# Reading a nanobody interface on a MoaD/ThiS protein

A leucine on a helix anchors this site on a MoaD/ThiS family protein from unclassified Anaerolineae. In the starting model, our nanobody surrounds it with side chains from its framework and its binding loops, the CDRs. Every structure and binding outcome here is computed, and nothing has been measured.

Target: MNVNFYATLRLITGKKTVSLDHLPDGVTVREVLEECFKLYPALRAELMKNDQEMLGHVHFFVNGRDVPYLPDVLETRISRSDKLDVFPAVGGGSGWGNGW

Starting nanobody: QVQLQESGGGLVQAGGSLRLSCAASGNLSGVVARGWYRQAPGKERELVAGIYSDGRTIYADSVKGRFTISRDNAKNTVYLQMNSLKPEDTAVYYCAVLKQLPDDPYDTDDYWGQGTQVTVSS

Predicted starting complex, target first:
């Protein structure tokens, strides 16, 4: 499956799209995030408040649906064909983030 | 549109120091970040150090306390000061510029230098 990273996260990944082809259908968002953190440890501090929740204003979209507002949050299950888009928390007047 | 020139690589003994430079030219409108990456044989390219347009810096855990990224905006140049070098720091070092796309505030064009070899002997 593919995870797209935006804005300041691209400095960390060095590319837009990270492929996690070893992950099966039905993995959770948490499992996807942990695989990303194995590859790019610096992502954790940019995305997570603690082991249980993402930082405020961070967005993980599953087909355009923002995970913090889904019933299962990080336990939301995803398929290999889902469009996954990850945005950092917006700082200052940069114009980066959801809803601008 | 953006051209990058790395310099300062070479052969150095373990425990030594090097300073890499990356001069940027061309159209620098919309640059939001600059960084140093490295790639050792058989490994993926990894971020070593980065600097955002607001001055915030980020470092790989393996180089924290030894490497320092800095910039000189008048010269459009970023530097990587590498101290206490170890043989595992041996790699080709690339500088990069992330430039925001004019039509999409969340997407970037990424520009890369040619790379400069750093070899740390024991």
């Amino acid at each position: 499956m593919n995870v797209n990273f935006y804005a300041t996260l691209r400095l960390i990944t060095g590319k837009k799209t990270v492929s996690l082809d070893h992950l099966p259908d039905g993995v959770t968002v948490r499992e996807v995030l942990e695989e990303c953190f194995k590859l790019y440890p610096a992502l954790r501090a940019e995305l997570m408040k603690n082991d249980q929740e993402m930082l405020g204003h961070v967005h993980f979209f599953v087909n355009g649906r923002d995970v913090p507002y889904l019933p299962d949050v990080l336990e939301t299950r995803i398929s290999r064909s889902d469009k996954l888009d990850v945005f950092p928390a917006v700082g200052g007047g940069s114009g980066w983030g959801n809803g601008w | 549109q953006v051209q990058l020139q790395e310099s300062g690589g070479g052969l150095v003994q373990a425990g030594g120091s090097l300073r890499l430079s990356c001069a940027a030219s061309g159209n620098l409108s919309g640059v939001v970040a600059r960084g140093w990456y490295r790639q050792a044989p058989g490994k993926e390219r990894e971020l070593v150090a980065g600097i955002y347009s607001d001055g915030r810096t980020i470092y790989a855990d393996s180089v924290k306390g030894r490497f320092t990224i800095s910039r000189d905006n008048a010269k459009n140049t970023v530097y990587l000061q590498m101290n206490s070098l170890k043989p595992e720091d041996t790699a080709v070092y690339y500088c990069a510029v992330l430039k925001q796309l004019p039509d999409d505030p969340y997407d970037t064009d990424d520009y890369w230098g040619q790379g400069t070899q750093v070899t740390v002997s024991s």

Numbering runs sequentially along each chain rather than by an antibody scheme. All mutations are in the nanobody, and each design is compared with the parent, the best design so far.

## Val32Phe, Tyr52His and Asp107Tyr

Q: Val32 in CDR1 rests on target Trp96. Tyr52 in CDR2 hydrogen-bonds to target Thr8's backbone and lies against Thr8 and Leu11. Asp107 in CDR3 forms salt bridges with target Arg10 and Lys16. Are these mutations tolerated without loss of predicted affinity?

A: No, predicted affinity falls sharply. No reliable pose emerges, and we cannot single out a cause.

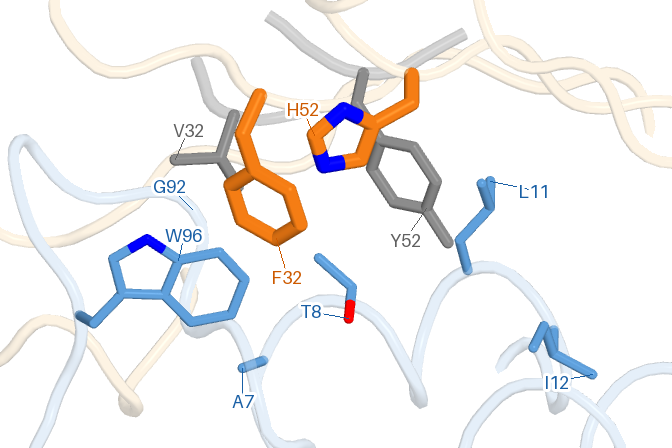
Val32Phe and Tyr52His near target Thr8, Leu11 and Trp96, with old side chains gray, new ones orange and target residues blue. The close-ups each come from a single predicted structure, whose polar contacts are dashed; only those that persist from model to model count as bonds in the text.

## Ile51Glu, Tyr52Asn and Ile58Leu

Q: Flanking Tyr52 in CDR2, Ile51 grazes target Leu11 and Ile58 meets target Ile12. Will these mutations strengthen modelled binding?

A: No, modelled binding weakens. Glu51 and Leu58 keep their predecessors' contacts, while Asn52 finds no lasting partner. Losing the ring plausibly outweighs new contacts elsewhere with target Trp100 and Lys15.

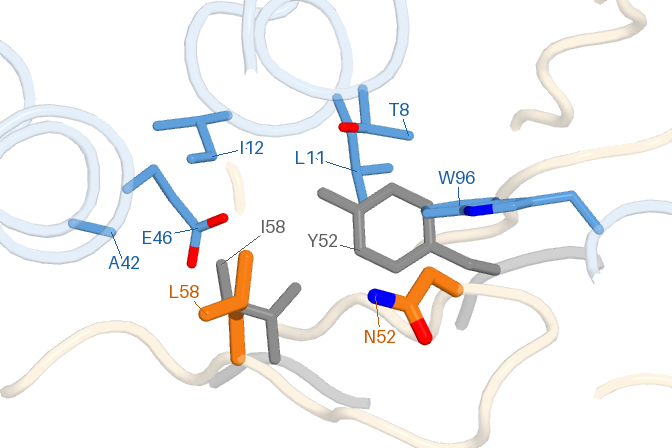
Tyr52Asn and Ile58Leu near target Thr8, Leu11 and Ile12.

## Val32Pro, Gly50Tyr and Ile58Val

Q: Val32 touches target Trp96, Gly50 in CDR2 skims Leu11, and Ile58 meets Ile12. True or false: this design is predicted to bind less well than the parent.

A: True, far less well, with no dependable pose. Proline may distort CDR1, or tyrosine may not fit where glycine sat.

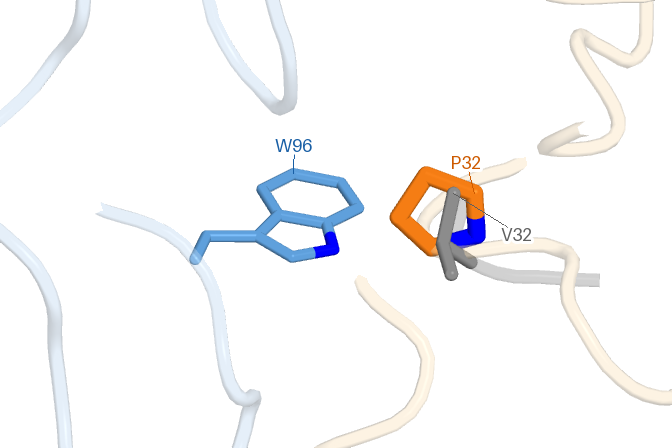
Val32Pro laid onto the parent's pose beside target Trp96.

## Tyr106Asp

Q: Tyr106 in CDR3 lies against target Tyr6 and Phe87, and its backbone hydrogen-bonds to that of target Ala7. In which direction does aspartate push predicted binding?

A: Steeply downward, leaving no trustworthy pose. A short, charged side chain probably cannot cover this aromatic patch and is costly to pull out of water.

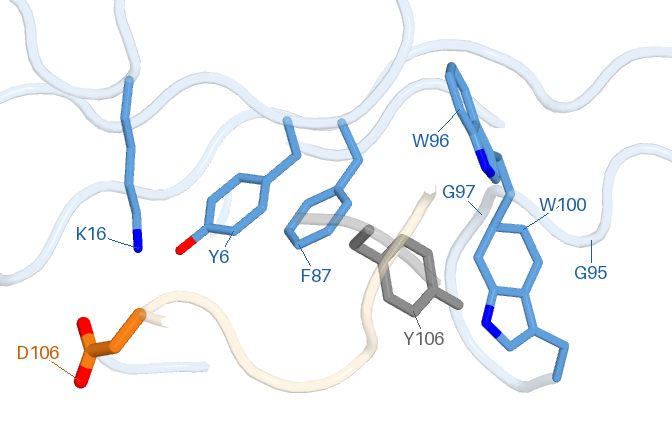
Tyr106Asp laid onto the parent's pose near target Tyr6 and Phe87.

## Tyr106Trp

Q: The same tyrosine, against target Tyr6 and Phe87, becomes tryptophan. Would swapping the parent for this design improve predicted binding?

A: Yes, and it becomes the parent. Trp106 keeps the tyrosine's contacts and also packs against target Ala7 and Val90. Its broader ring likely covers the patch better, although Asp107 loses its salt bridge to target Lys16.

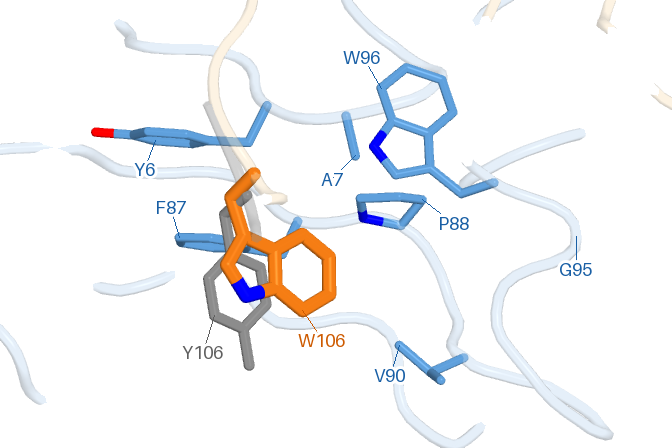
Tyr106Trp among target Tyr6, Ala7, Phe87 and Val90.

## Tyr52Ala, Leu98His and Thr108Ser

Q: Tyr52 touches target Thr8, Leu11 and now Trp96. In CDR3, Leu98 lies against target Arg10 and Leu11, while Thr108 hydrogen-bonds to Arg10 and touches Trp96. Does predicted affinity survive these mutations?

A: No, it drops heavily, and the pose shifts. His98 and Ser108 still reach target Arg10, but Ala52 hardly meets Thr8, and CDR1 loses contacts with target Trp96 and Trp100. The missing ring is a suspect, though not an isolated one.

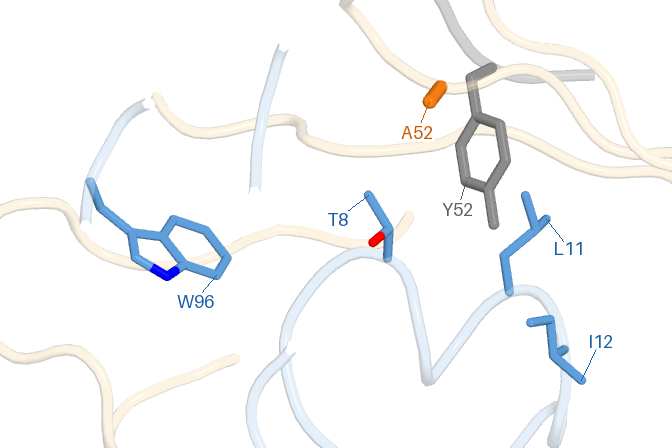
Tyr52Ala near target Thr8, Leu11 and Trp96.

## Arg34Trp, Ile51Leu and Asp54Leu

Q: Arg34 in CDR1 and Ile51 in CDR2 both contact target Trp100, while Asp54 in CDR2 brushes target Gly95. Will these mutations let the nanobody engage more strongly in the model?

A: Yes, modelled binding strengthens, and all three carry forward with Trp106. Trp34 and Leu51 only graze target Leu11. Leu54 packs against target Trp100 and makes a backbone hydrogen bond with it, while Val32, Ala33 and Tyr52 close around it, replacing Val31 and Arg71. A better seat for this terminal tryptophan probably helps, but no single mutation can take the credit.

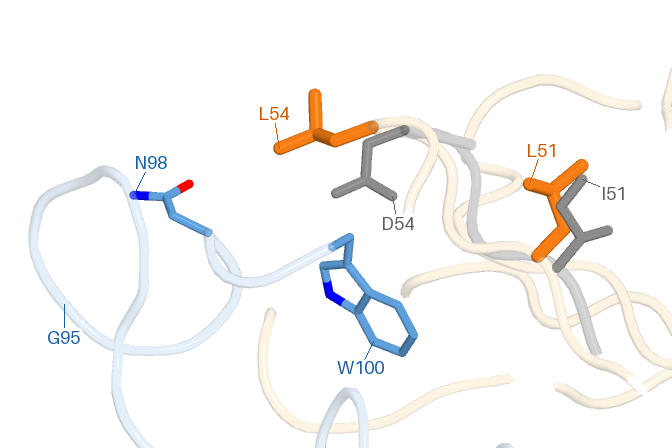
Asp54Leu and Ile51Leu with target Gly95, Asn98 and Trp100.

## Gly35Lys, Gly50Ser and Pro105Leu

Q: Gly35 in CDR1 and Gly50 just reach target Leu11, and Pro105 in CDR3 now has no regular partner. True or false: these mutations lower predicted affinity.

A: True, by a lot, and no convincing pose forms. Added side chains may crowd target Leu11, or CDR3 may miss proline's stiffness.

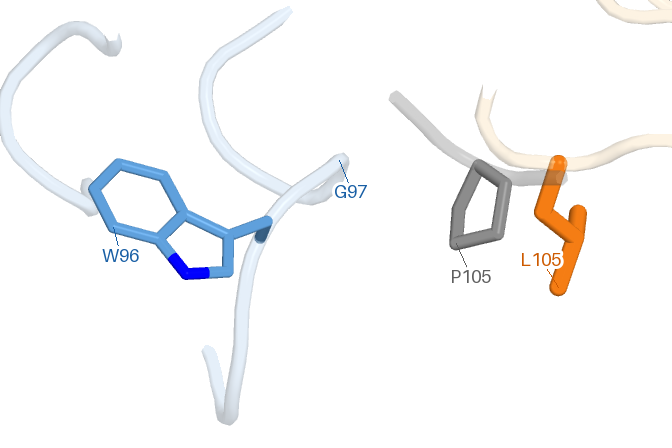
Pro105Leu laid onto the parent's pose near target Trp96 and Gly97.

## Ala33Phe

Q: Ala33 in CDR1 touches both target Leu11 and Trp100. Which way does phenylalanine move predicted binding?

A: Far downward, with no reliable pose. The methyl group probably already fills the space between those residues, leaving no room for a ring.

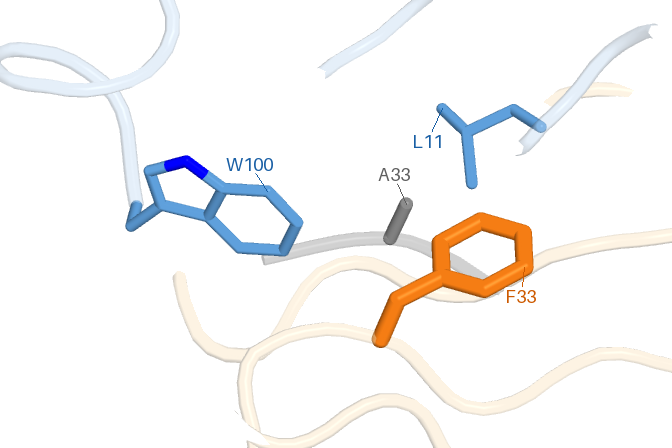
Ala33Phe with target Leu11 and Trp100.

## Gln100Asp

Q: The nanobody's Gln100, in CDR3, has only glancing contact with the target's Trp100. Would this design be a predicted improvement on the parent?

A: No, a major predicted setback. Asp100 grazes target Trp96 and Trp100, while Ala33, Tyr52 and Ser53 lose their hold on Trp100. The mutation seems to unsettle the target's tail, though its own faint contacts do not explain why.

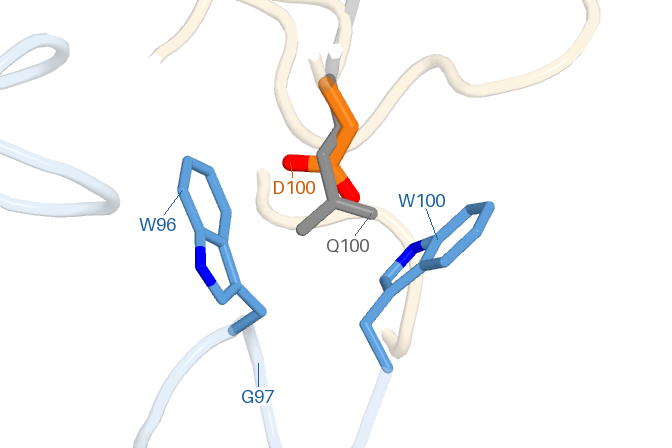
Gln100Asp near target Trp96, Gly97 and Trp100.

## Leu54Gly

Q: Leu54 holds target Trp100 through packing and a backbone hydrogen bond. Is glycine tolerated without loss of predicted affinity?

A: Yes, predicted affinity is about unchanged, and the parent stays. Gly54 keeps the hydrogen bond, although the packing and Ser53's backbone bond to target Trp100 disappear. The leucine side chain evidently adds little.

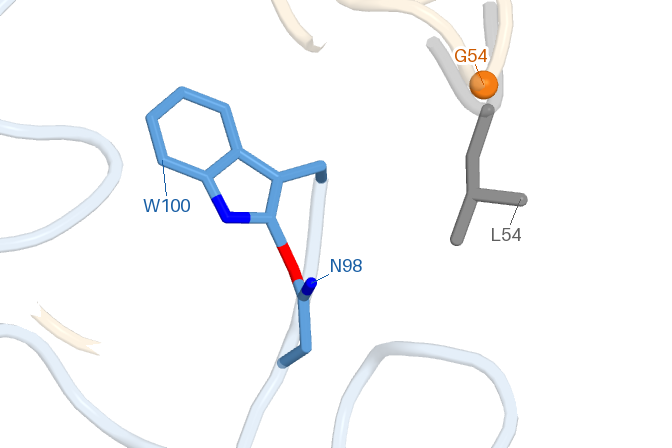
Leu54Gly beside target Asn98 and Trp100.

## Tyr52Val

Q: Tyr52 hydrogen-bonds to target Thr8's backbone and nestles against Thr8, Leu11 and Trp100. Will valine make modelled binding stronger?

A: No, modelled binding is weaker. Val52 touches target Thr8 and Trp96, but loses the hydrogen bond, Leu11 and Trp100, and neighboring contacts rearrange. Tyrosine's reach probably ties the target's helix and tail together.

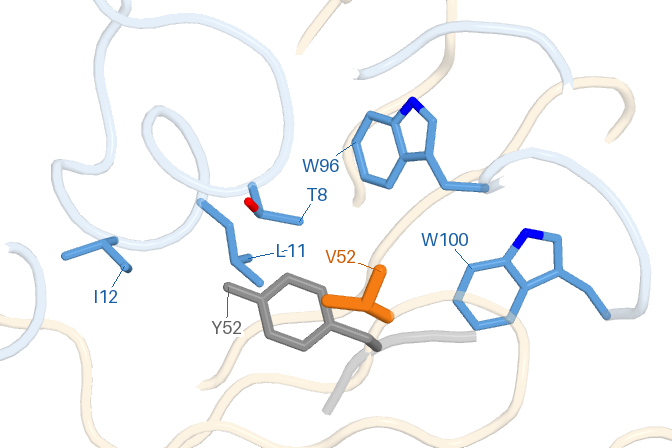
Tyr52Val among target Thr8, Leu11, Trp96 and Trp100.

## Asp107Ser

Q: In this parent, Asp107 pairs with both target Arg10 and Lys16. True or false: with serine, predicted binding falls below the parent's.

A: False; predicted binding is about level, and the parent stays. Ser107 only brushes target Tyr6 and Arg10, and nanobody Asp110 also loses its salt bridge to Arg10. Such charge pairs may gain little over contact with water.

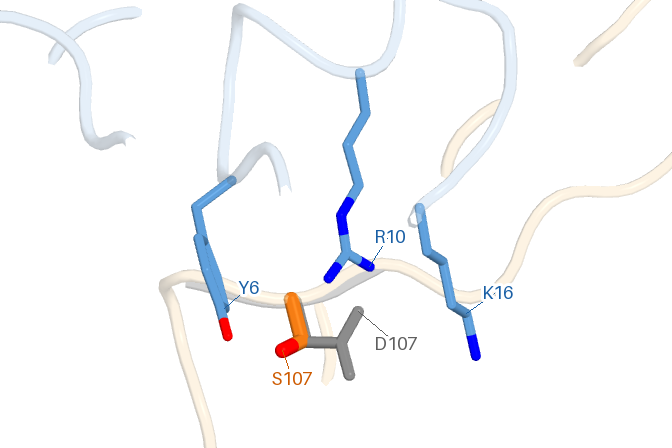
Asp107Ser near target Tyr6, Arg10 and Lys16.

## Tyr52Phe, Leu54Pro and Arg56Leu

Q: Along CDR2, Tyr52 hydrogen-bonds to target Thr8, Leu54 to target Trp100, and Arg56 forms a salt bridge with target Glu46. In which direction do these mutations push predicted binding?

A: Sharply downward, with no credible pose. Phenylalanine lacks the hydroxyl, proline the backbone NH and leucine the charge, so any of them could contribute.

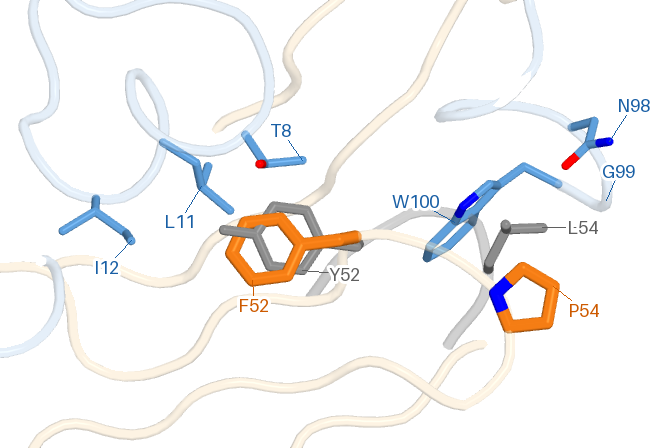
Tyr52Phe and Leu54Pro near target Thr8, Leu11 and Trp100.

## Leu54Tyr, Arg56Leu and Gln100Thr

Q: Leu54 holds target Trp100, Arg56 pairs with target Glu46, and nanobody Gln100 skims target Trp100. Would trading the parent for this design improve predicted binding?

A: No, predicted binding is far worse. Tyr54 grazes target Thr8 and Trp96, Leu56 finds no stable partner, and Thr100 settles against target Trp96. Val32, Ala33 and Tyr52 all release target Trp100, which may matter alongside the lost salt bridge.

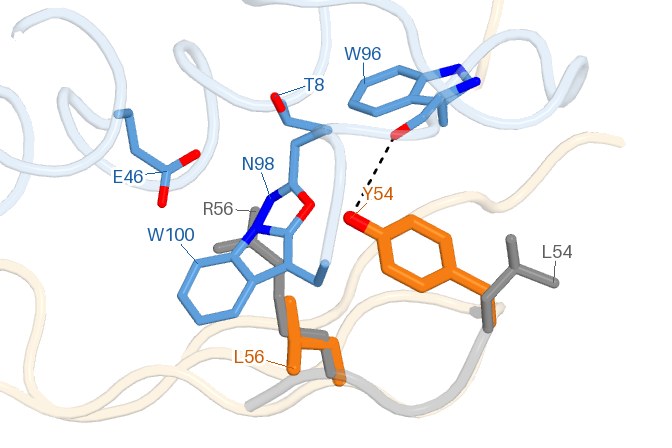
Leu54Tyr and Arg56Leu with target Thr8, Glu46, Trp96 and Trp100.

## Gly35Asn, Gly50Val and Leu98Phe

Q: Both glycines sit at the edge of target Leu11, and Leu98 contacts target Arg10, Leu11 and Trp100. Are these mutations tolerated in the prediction?

A: No, much predicted affinity is lost. Asn35 grazes target Leu11 and Val50 presses against it, but framework Leu47 loses it. Phe98 and Ala33 lose target Trp100, and Tyr52 loses its bond to target Thr8. The added bulk likely pries the interface apart.

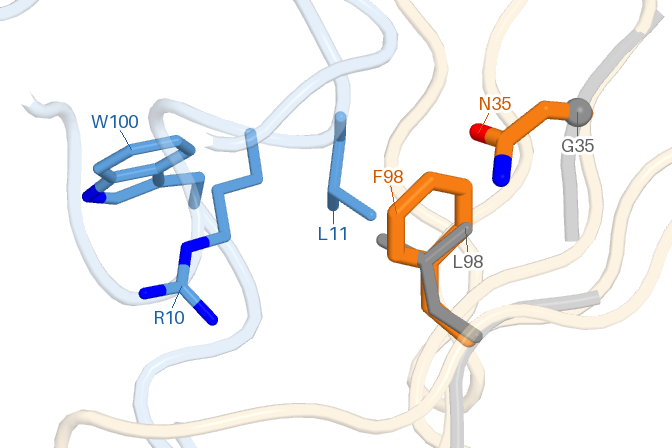
Leu98Phe and Gly35Asn around target Arg10, Leu11 and Trp100.

## Thr108His

Q: Thr108 hydrogen-bonds to target Arg10 through both backbone and side chain, and touches target Trp100. Will histidine tighten modelled binding?

A: No, modelled binding loosens. His108 keeps the backbone bond and target Trp100, and adds target Ala7, but the side-chain bond is gone. A small hydroxyl-bearing residue probably suits this spot better.

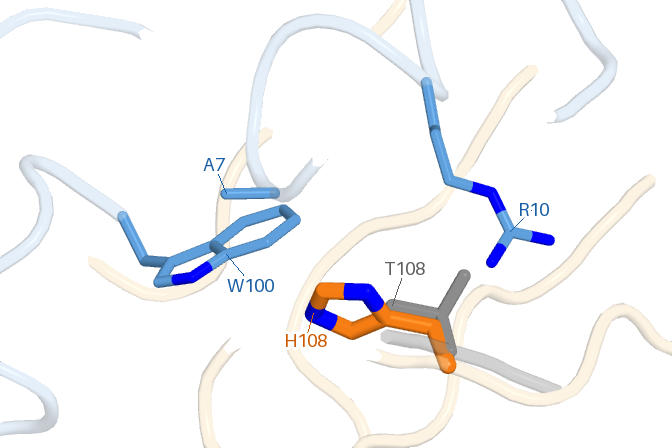
Thr108His near target Ala7, Arg10 and Trp100.

## Gly50Glu, Ser53Gly and Leu98Ile

Q: Gly50 borders target Leu11, Ser53 in CDR2 bonds backbone to backbone with target Trp100, and Leu98 meets target Arg10, Leu11 and Trp100. True or false: this design's predicted binding trails the parent's.

A: True, by a wide margin, and no pose is dependable. A charge beside target Leu11 could be responsible, as could a looser CDR2 or isoleucine's different branching.

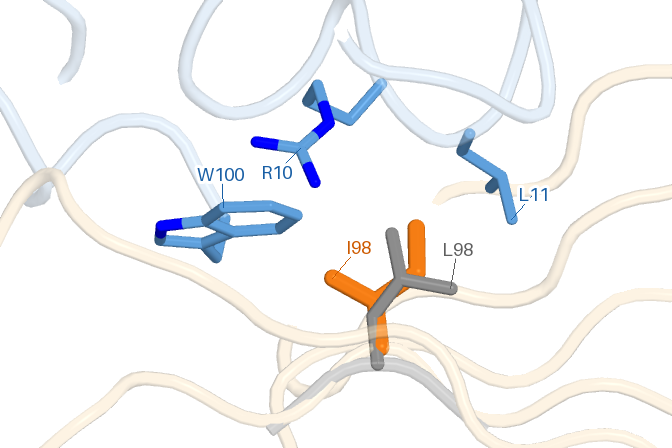
Leu98Ile laid onto the parent's pose near target Arg10, Leu11 and Trp100.

## Leu51Ser, Leu54Met and Leu98Pro

Q: Leu51 lightly contacts target Leu11, Leu54 holds target Trp100, and Leu98 spans target Arg10, Leu11 and Trp100. Where do these mutations send predicted binding?

A: Far downward, without a reliable pose. Proline may bend the base of CDR3 and remove central packing, though the other mutations could share the blame.

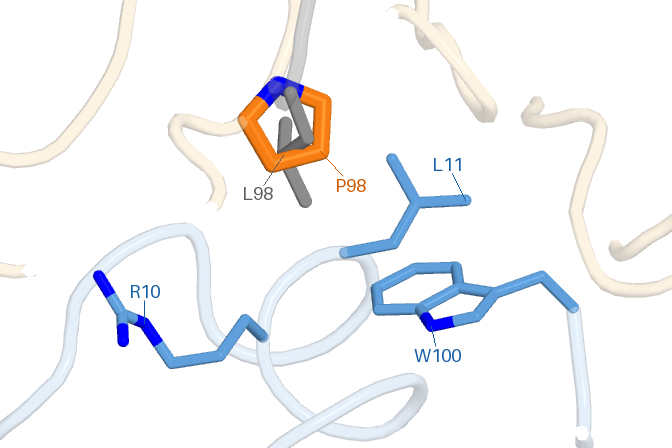
Leu98Pro laid onto the parent's pose near target Arg10, Leu11 and Trp100.

## The best design

The best design carries Arg34Trp, Ile51Leu, Asp54Leu and Tyr106Trp. It is predicted to bind far better than the starting nanobody, with a confidently modelled interface.

Final nanobody: QVQLQESGGGLVQAGGSLRLSCAASGNLSGVVAWGWYRQAPGKERELVAGLYSLGRTIYADSVKGRFTISRDNAKNTVYLQMNSLKPEDTAVYYCAVLKQLPDDPWDTDDYWGQGTQVTVSS

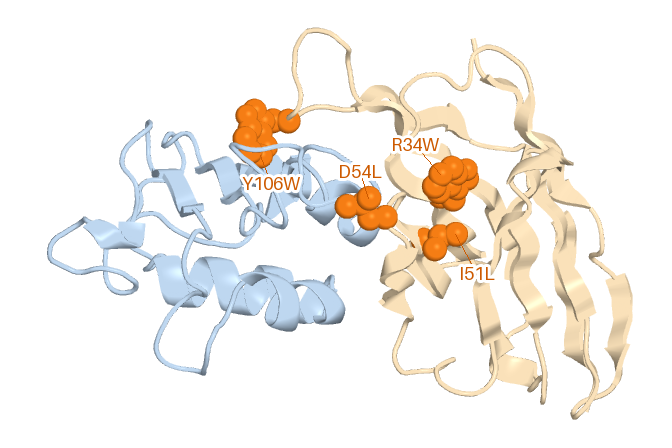
The final complex, with the target pale blue, the nanobody pale orange and side chains that differ from the start as orange spheres.

## What this target wants

The predictions favor a snug, mostly nonpolar surround for target Leu11, built from nanobody Ala33, Leu47, Tyr52 and Leu98, with framework Tyr37 hydrogen-bonding to its backbone. They also favor a seat for target Trp100, formed by Val32, Ala33, Tyr52, Leu98 and the CDR2 backbone.

The clearest preferences on the nanobody are a large aromatic at 106, with tryptophan the best tried against target Tyr6 and Phe87, and a small residue at 33. Tyrosine is favored over valine at 52, and threonine over histidine at 108, facing target Arg10. Leu54's side chain and Asp107's charge each appear dispensable.

The predictions argue against aspartate at nanobody positions 100 and 106, and against a ring at 33. Keeping Gly35, Gly50, Leu98 and Arg56, the partner of target Glu46, also looks prudent, although these only ever change alongside other mutations.